Side chains at the interface of a nanobody and a transglutaminase-like protein

The starting design was a 115-residue nanobody (VHH) modelled against a transglutaminase-like domain-containing protein from Enterobacterales. All structures here were computed, and every effect on binding was a judgment of a predicted interface rather than a measurement.

Target sequence: MTDQASIPVDTPVLALATDAYSSLKNILNDNGTSDTTGTCMFASLLVCEFAHRRGMSAAVRGGNGTDDGGIFNESGGHGHYWCEVSAGEMIFYIDIAAEQFGYPSFIIKNANDVSGWPRYIPGDQVTVDEHVRITLSGGIR

Starting design: QLQLVESGGGLVQAGGSMRLSCAASRNVGYDSMGWHRQAPGKQRELVAKIFLGRTNYADSVKGRFTISRDNTKNTVYLQMNSLKVEDTAVYYCAALILIRNDIYWGQGTQVTVSS

This is the structural model for those sequences.
Amino acid sequence: MTDQASIPVDTPVLALATDAYSSLKNILNDNGTSDTTGTCMFASLLVCEFAHRRGMSAAVRGGNGTDDGGIFNESGGHGHYWCEVSAGEMIFYIDIAAEQFGYPSFIIKNANDVSGWPRYIPGDQVTVDEHVRITLSGGIR
Amino acid sequence: QLQLVESGGGLVQAGGSMRLSCAASRNVGYDSMGWHRQAPGKQRELVAKIFLGRTNYADSVKGRFTISRDNTKNTVYLQMNSLKVEDTAVYYCAALILIRNDIYWGQGTQVTVSS
């Protein structure tokens, strides 16, 4: 019956999310934009990079909000991207582009927490990875 | 607003090496930076891109070319090793501003690989 301490959600993951969110807002301001619409993949890649700099495993997740994952709230499903981060034995979803869905800043959610809204359901990872590759290549434009 | 200036091109013998530089007029650490090339009579093609810690290469250059960045100098590099005659082209630096979906190009630098 050795102690099984909860891994706190707030200290390293909160610092990560706070720093990434602050950086996103600065980057948006520096680029003359106040609108986060369409930035969720960039935001997720930024969280992933910040996680990697802290020695955490991270990956971009996403879905279309219908039949292949997404973010879900009381009004239904929506296409979105977010970052999955490992902290100890726990897996967290970090979403720093949640304001478009009516949230005040960023969301941190334990990946096992299916109670309440919003819910993050990862879609097909091959599809997400291909979208990341296209974005980083400039869409082969 | 954003200006990109390439340098380091020239004539090099096949099998040789060359490093291209792209100096940006501002910090581009959060932009997708890359190199494209255009041979005479051909369309411009992607060679390499770097975004944060992620890189991507065209199949034709994998293992021979390396893209890197020095954020303290706002400069992106393309190290080209084991050069082939078919690498002869004008090389362009590009910056993709993902948030704005804008792309900026340099004026290009000629690379000529002689046999």

Residues are numbered sequentially along each chain, not by an antibody scheme. The nanobody set all three CDR loops against a mostly helical, largely hydrophobic surface. In CDR1, Y30 lay against target I27 and L46, and S32 hydrogen-bonded to the backbone of target L136. In CDR2, F51 sat among target F42, L45 and L136, while L52 met target E49 and R54 met target L45. In CDR3, L96 touched target G138, L98 touched target F42 and T135, and I99 rested on target I27, L28 and F42. Its neighbour R100 hydrogen-bonded to the backbone of target N31.

Each variant was built from and compared with the parent, meaning the best design up to that point. All mutations were in the binder.

Variant 1. Y30→A + F51→I + N101→Q removed the rings that touched target I27 and L46 (Y30) and target F42, L45 and L136 (F51), and altered a CDR3 residue with no stable contact. The predicted change in binding was a decrease. The nanobody could no longer be placed reliably. Lost aromatic packing was a plausible cause, though no single mutation could be blamed.

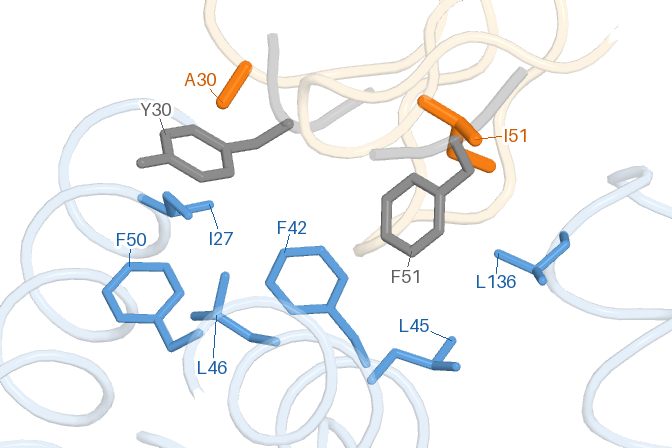
F51→I and Y30→A near target I27, F42, L45, L46 and L136, with old side chains in gray, new ones in orange and target residues in blue. The close-ups each come from a single predicted structure, whose polar contacts are dashed; the discussion ignores those that don't recur across predictions.

Variant 2. G53→Y put a large ring in CDR2, where glycine had only grazed target E49. Here is what it did to the binder: it lowered predicted affinity. No dependable binding geometry emerged. A rigid ring may have been hard to accommodate beside target E49.

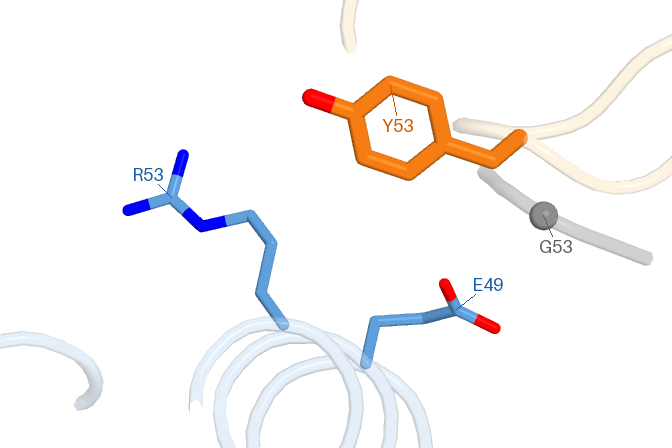
G53→Y beside target E49 and R53.

Variant 3. R54→N + L98→I + N101→L changed the CDR2 contact with target L45, the CDR3 contact with target F42 and T135, and a residue without a steady partner. Should these mutations be made, recognition of the target was expected to deteriorate sharply. The modelled complex was too uncertain to read. Shortening residue 54 or moving the branch point of residue 98 might have loosened the packing, but the three effects were not separated.

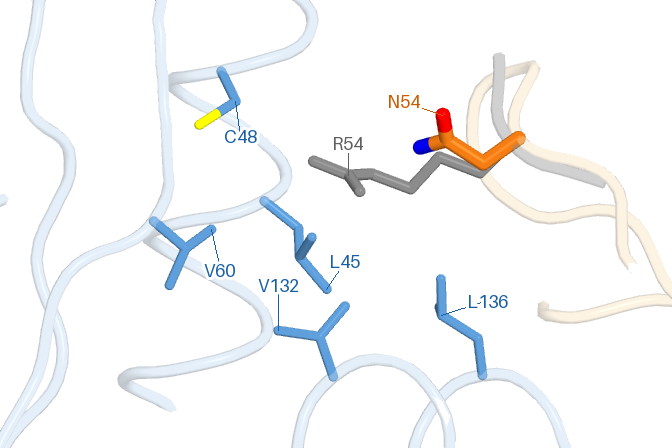
R54→N, laid onto the parent's pose, near target L45, V132 and L136.

Variant 4. I99→M replaced the CDR3 residue resting on target I27, L28 and F42. The computed effect on binding was a large decrease, and the nanobody had no well-defined position. Methionine is also hydrophobic, but it is unbranched and flexible, so this patch probably needed a more compact shape.

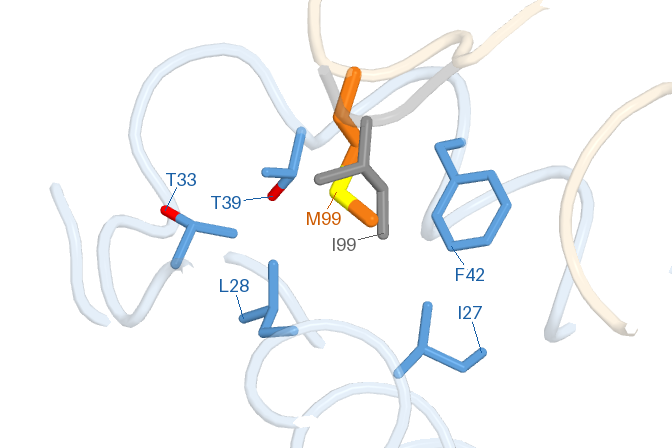
I99→M among target I27, L28, T33, T39 and F42.

Variant 5. F51→Y added a hydroxyl to the CDR2 ring seated among target F42, L45 and L136. What this did to the binder was to lower its predicted affinity greatly. No new contacts could be assigned with confidence. Burying a hydroxyl without a hydrogen-bond partner is costly, and these nonpolar side chains would have offered none.

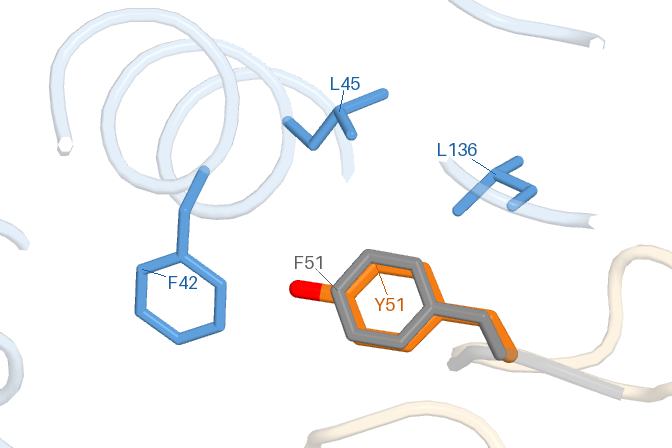
F51→Y, laid onto the parent's pose, with target F42, L45 and L136.

Variant 6. F51→M exchanged the same ring, against target F42, L45 and L136, for a flexible nonpolar chain. With this mutation, recognition was predicted to deteriorate severely. The binding geometry was again unresolved. Hydrophobicity alone seemed insufficient, suggesting that the flat face of phenylalanine mattered.

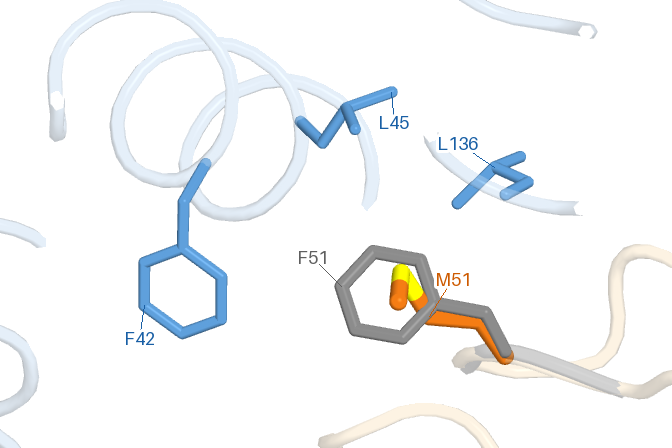
F51→M, laid onto the parent's pose, with target F42, L45 and L136.

Variant 7. G53→R + L98→Q + I99→W altered the glycine near target E49 and two CDR3 residues that together covered target I27, L28, F42 and T135. The modelled change in binding was a steep decrease, with no trustworthy placement. A polar amide on a hydrophobic surface, an oversized indole or the long new arginine could each have contributed.

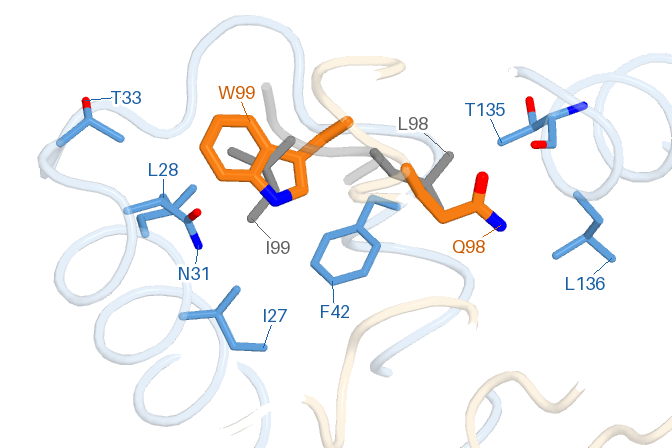
I99→W and L98→Q near target I27, L28, F42 and T135.

Variant 8. L52→Y enlarged the CDR2 residue lying against target E49. Here is how it affected the binder: predicted affinity fell. The tyrosine reached target L46, E49 and R53, and binder R54 gained a salt bridge to target E49, but binder Y30 lost contact with target L46. That loss may have outweighed the gains, a reminder that added contacts need not make a better interface.

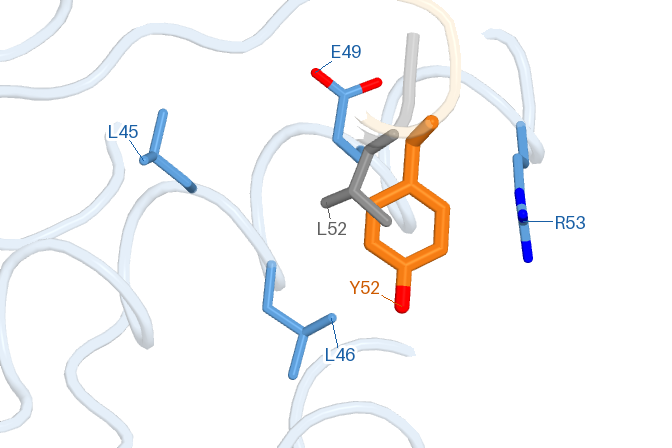
L52→Y beside target L45, L46, E49 and R53.

Variant 9. D31→L removed a charge from CDR1 at a position with no persistent target contact. Were it made, recognition was expected to deteriorate greatly. The nanobody could not be confidently positioned, and the contacts did not explain why. The aspartate might have supported the loop shape between Y30 and S32.

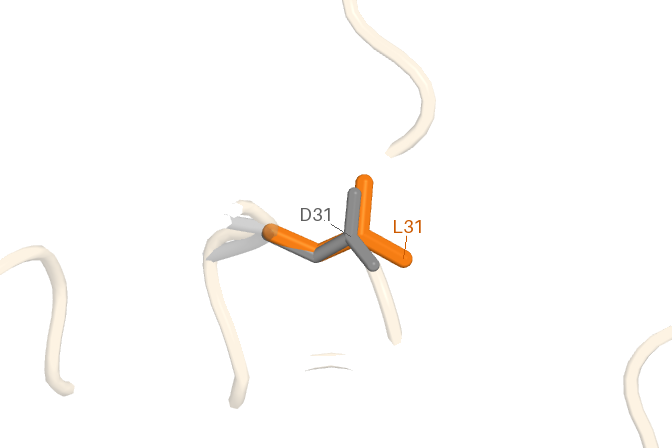
D31→L, laid onto the parent's pose, with no target residue close enough to draw.

Variant 10. N101→Y placed a ring at a CDR3 position that lacked a steady partner. The predicted change in binding was essentially none, and the parent was retained. The tyrosine found no partner either, which probably explained the tolerance. Binder K49 gained a hydrogen bond to the backbone of target L136, without evident benefit.

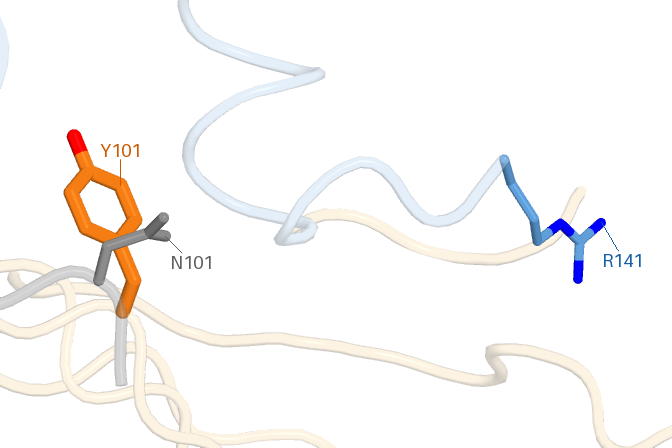
N101→Y near target R141.

Variant 11. G53→S gave a small polar side chain to the CDR2 position that brushed target E49. Here is what it did to the binder: it raised predicted affinity, and this variant became the parent. S53 hydrogen-bonded to target E49 through both its backbone and its side chain, and binder S32 settled against target L136. A backbone NH and a nearby hydroxyl suit a carboxylate, and they probably anchored this end of the loop.

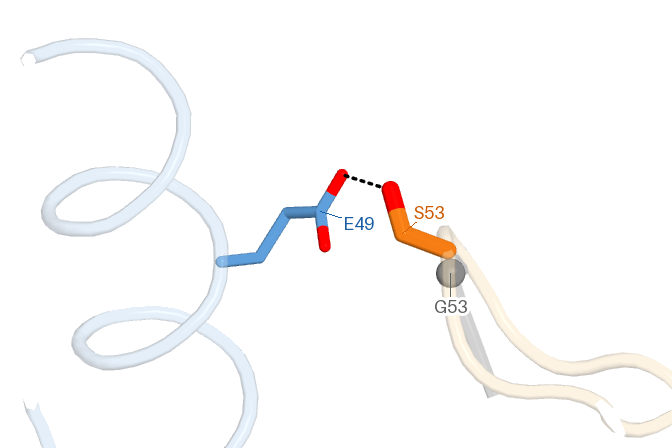
G53→S beside target E49.

Variant 12. Y30→E + L52→D + S53→N replaced the ring on target I27 and L46 and both CDR2 residues that engaged target E49. Should all three be made, recognition was predicted to deteriorate drastically. No reliable complex was obtained. A charge on the hydrophobic patch and an acid next to target E49 were both plausible liabilities, as was losing the serine hydroxyl, but their shares were unknown.

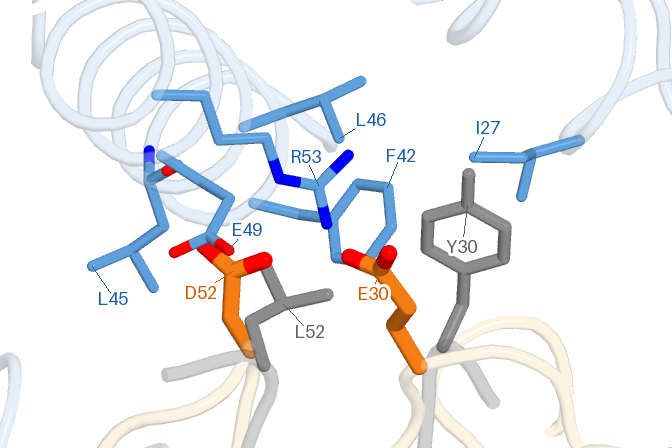
Y30→E and L52→D, laid onto the parent's pose, near target I27, L46, E49 and R53.

Variant 13. F51→W enlarged the ring held by target F42, L45 and L136. The computed change in binding was a large decrease. Tryptophan touched the same residues, but binder S32 lost its packing against target L136, K49 against target S137, and R54 against target L45. The indole probably propped its neighbours away from the surface. Together with the tyrosine and methionine results, this suggested a site closely matched to phenylalanine.

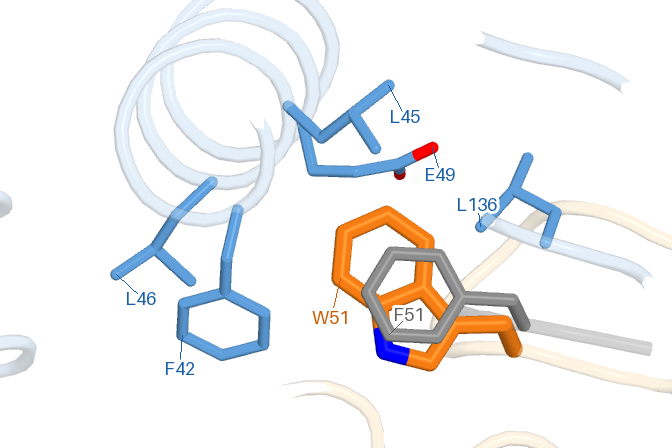
F51→W among target F42, L45, L46, E49 and L136.

Variant 14. I103→V trimmed a CDR3 residue that had no consistent target contact. What it did to the binder was to leave predicted affinity about unchanged, so it was not kept. Valine also made no lasting contact, and binder S32 lost its packing against target L136. The missing carbon apparently mattered little.

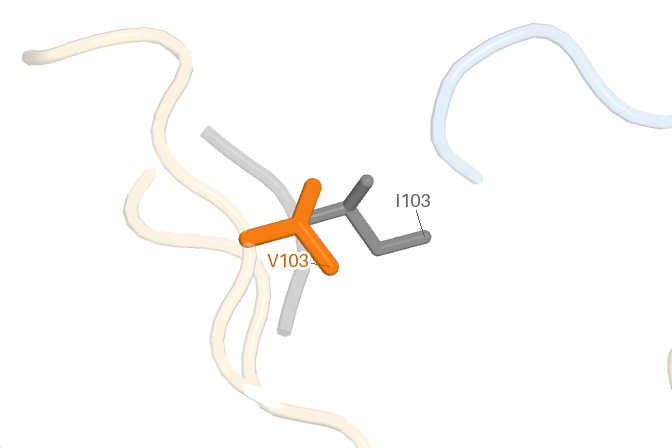
I103→V, with no target residue close enough to draw.

Variant 15. I97→N put an amide in CDR3 where isoleucine had only skimmed target N31. With this mutation, recognition was expected to improve, and the variant became the parent, carrying S53 with it. N97 hydrogen-bonded to target N31, binder R100 gained a hydrogen bond to the same residue, and binder Y30 reached target F42. The amide likely gave this polar spot a partner that isoleucine could not.

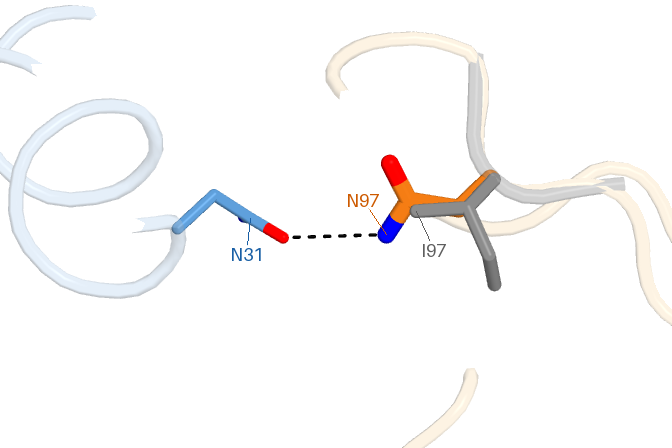
I97→N beside target N31.

Variant 16. I103→V was tried on the new parent, in which I103 still had no stable contact. The predicted change in binding was again negligible, and the parent stayed. Valine remained unengaged, while binder R100 gained packing against target N31. The position seemed indifferent to this small trim in either background.

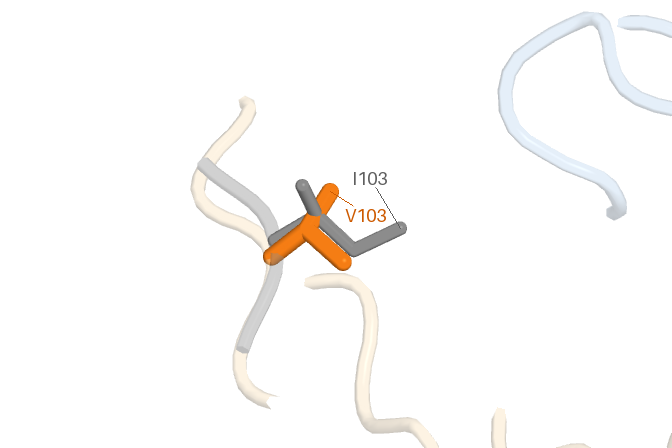
I103→V in the N97 background, with no target residue near enough to show.

Variant 17. K49→H + S53→L + I99→L changed the CDR2 lysine against target L136 and S137, the serine bonded to target E49, and the isoleucine then touching target L28, N31 and F42. Here is what the set did: it kept predicted affinity about the same, and it was not carried forward. H49 retained the lysine's contacts. L53 kept the backbone hydrogen bond and leaned on target E49, while L99 met target L28, T39 and F42. Binder L98 gained target L136, and binder L96 lost target G138. Branched leucine may have fitted position 99 where methionine had not, although gains and losses among the mutations could have cancelled.

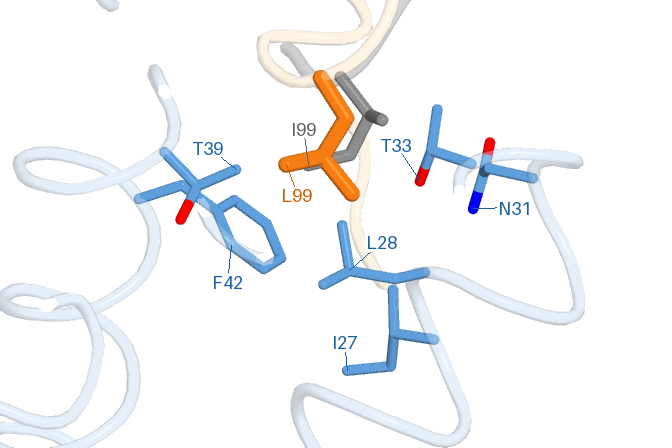
I99→L among target I27, L28, N31, T39 and F42.

Variant 18. S32→V + T55→I + D102→E replaced the CDR1 serine that touched target L136 and bonded to its backbone, along with CDR2 and CDR3 residues that had no steady contacts. Should these be made, recognition was predicted to improve, and the variant became the parent. V32 lay against target L136, and binder K49 took over the hydrogen bond to that backbone while losing its packing against target S137. Binder R100 moved its hydrogen bond to the backbone of target N31 and rested against that residue. I55 and E102 made no stable contacts. Valine beside leucine was an appealing explanation, but no variant isolated it.

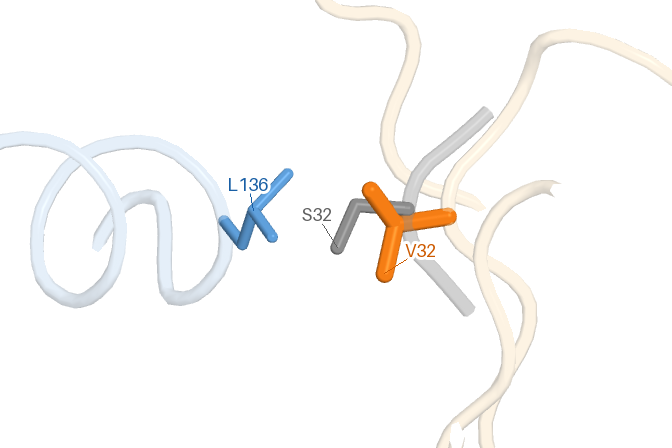
S32→V beside target L136.

The best design overall was variant 18, which carried S32→V + G53→S + T55→I + I97→N + D102→E relative to the start. Its predicted binding was far better than that of the starting design, and its interface was modelled with confidence. In that model, binder K49 also hydrogen-bonded to target S137, and binder I103 and framework residue H36 touched target I140.

Final design: QLQLVESGGGLVQAGGSMRLSCAASRNVGYDVMGWHRQAPGKQRELVAKIFLSRINYADSVKGRFTISRDNTKNTVYLQMNSLKVEDTAVYYCAALNLIRNEIYWGQGTQVTVSS

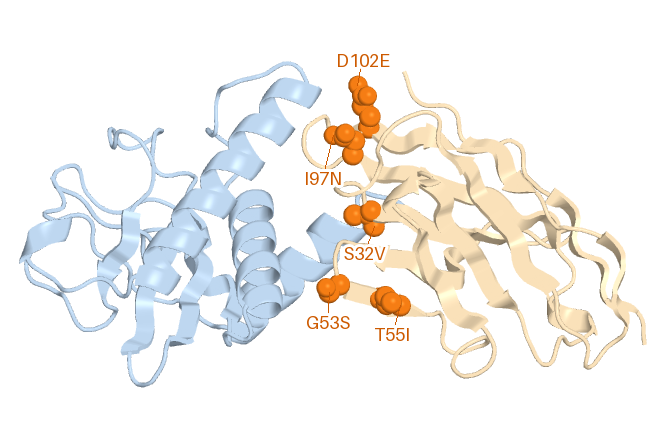
The whole final complex, with the target in pale blue, the binder in pale orange and the side chains that differ from the start as orange spheres.

For this target, the predictions favored a closely fitted hydrophobic centre around target F42, L45 and L136. Binder position 51 was best as phenylalanine, since tyrosine, methionine and tryptophan each cost a great deal. Position 99 suited a branched aliphatic residue, isoleucine or perhaps leucine. Y30 and L98 completed this centre, although they were changed only alongside other mutations, and the same caution applied to V32.

Around that centre, the predictions favored small hydrogen-bonding side chains facing polar target residues: serine at 53 for target E49 and asparagine at 97 for target N31, each supported by a single mutation. Positions 101 and 103 tolerated the single mutations tried. The predictions argued against tyrosine at 52 or 53, methionine at 99 and leucine in place of binder D31, even though that aspartate had no steady contact. Less certainly, they also disfavored polar or charged groups on the hydrophobic centre and an acid facing target E49.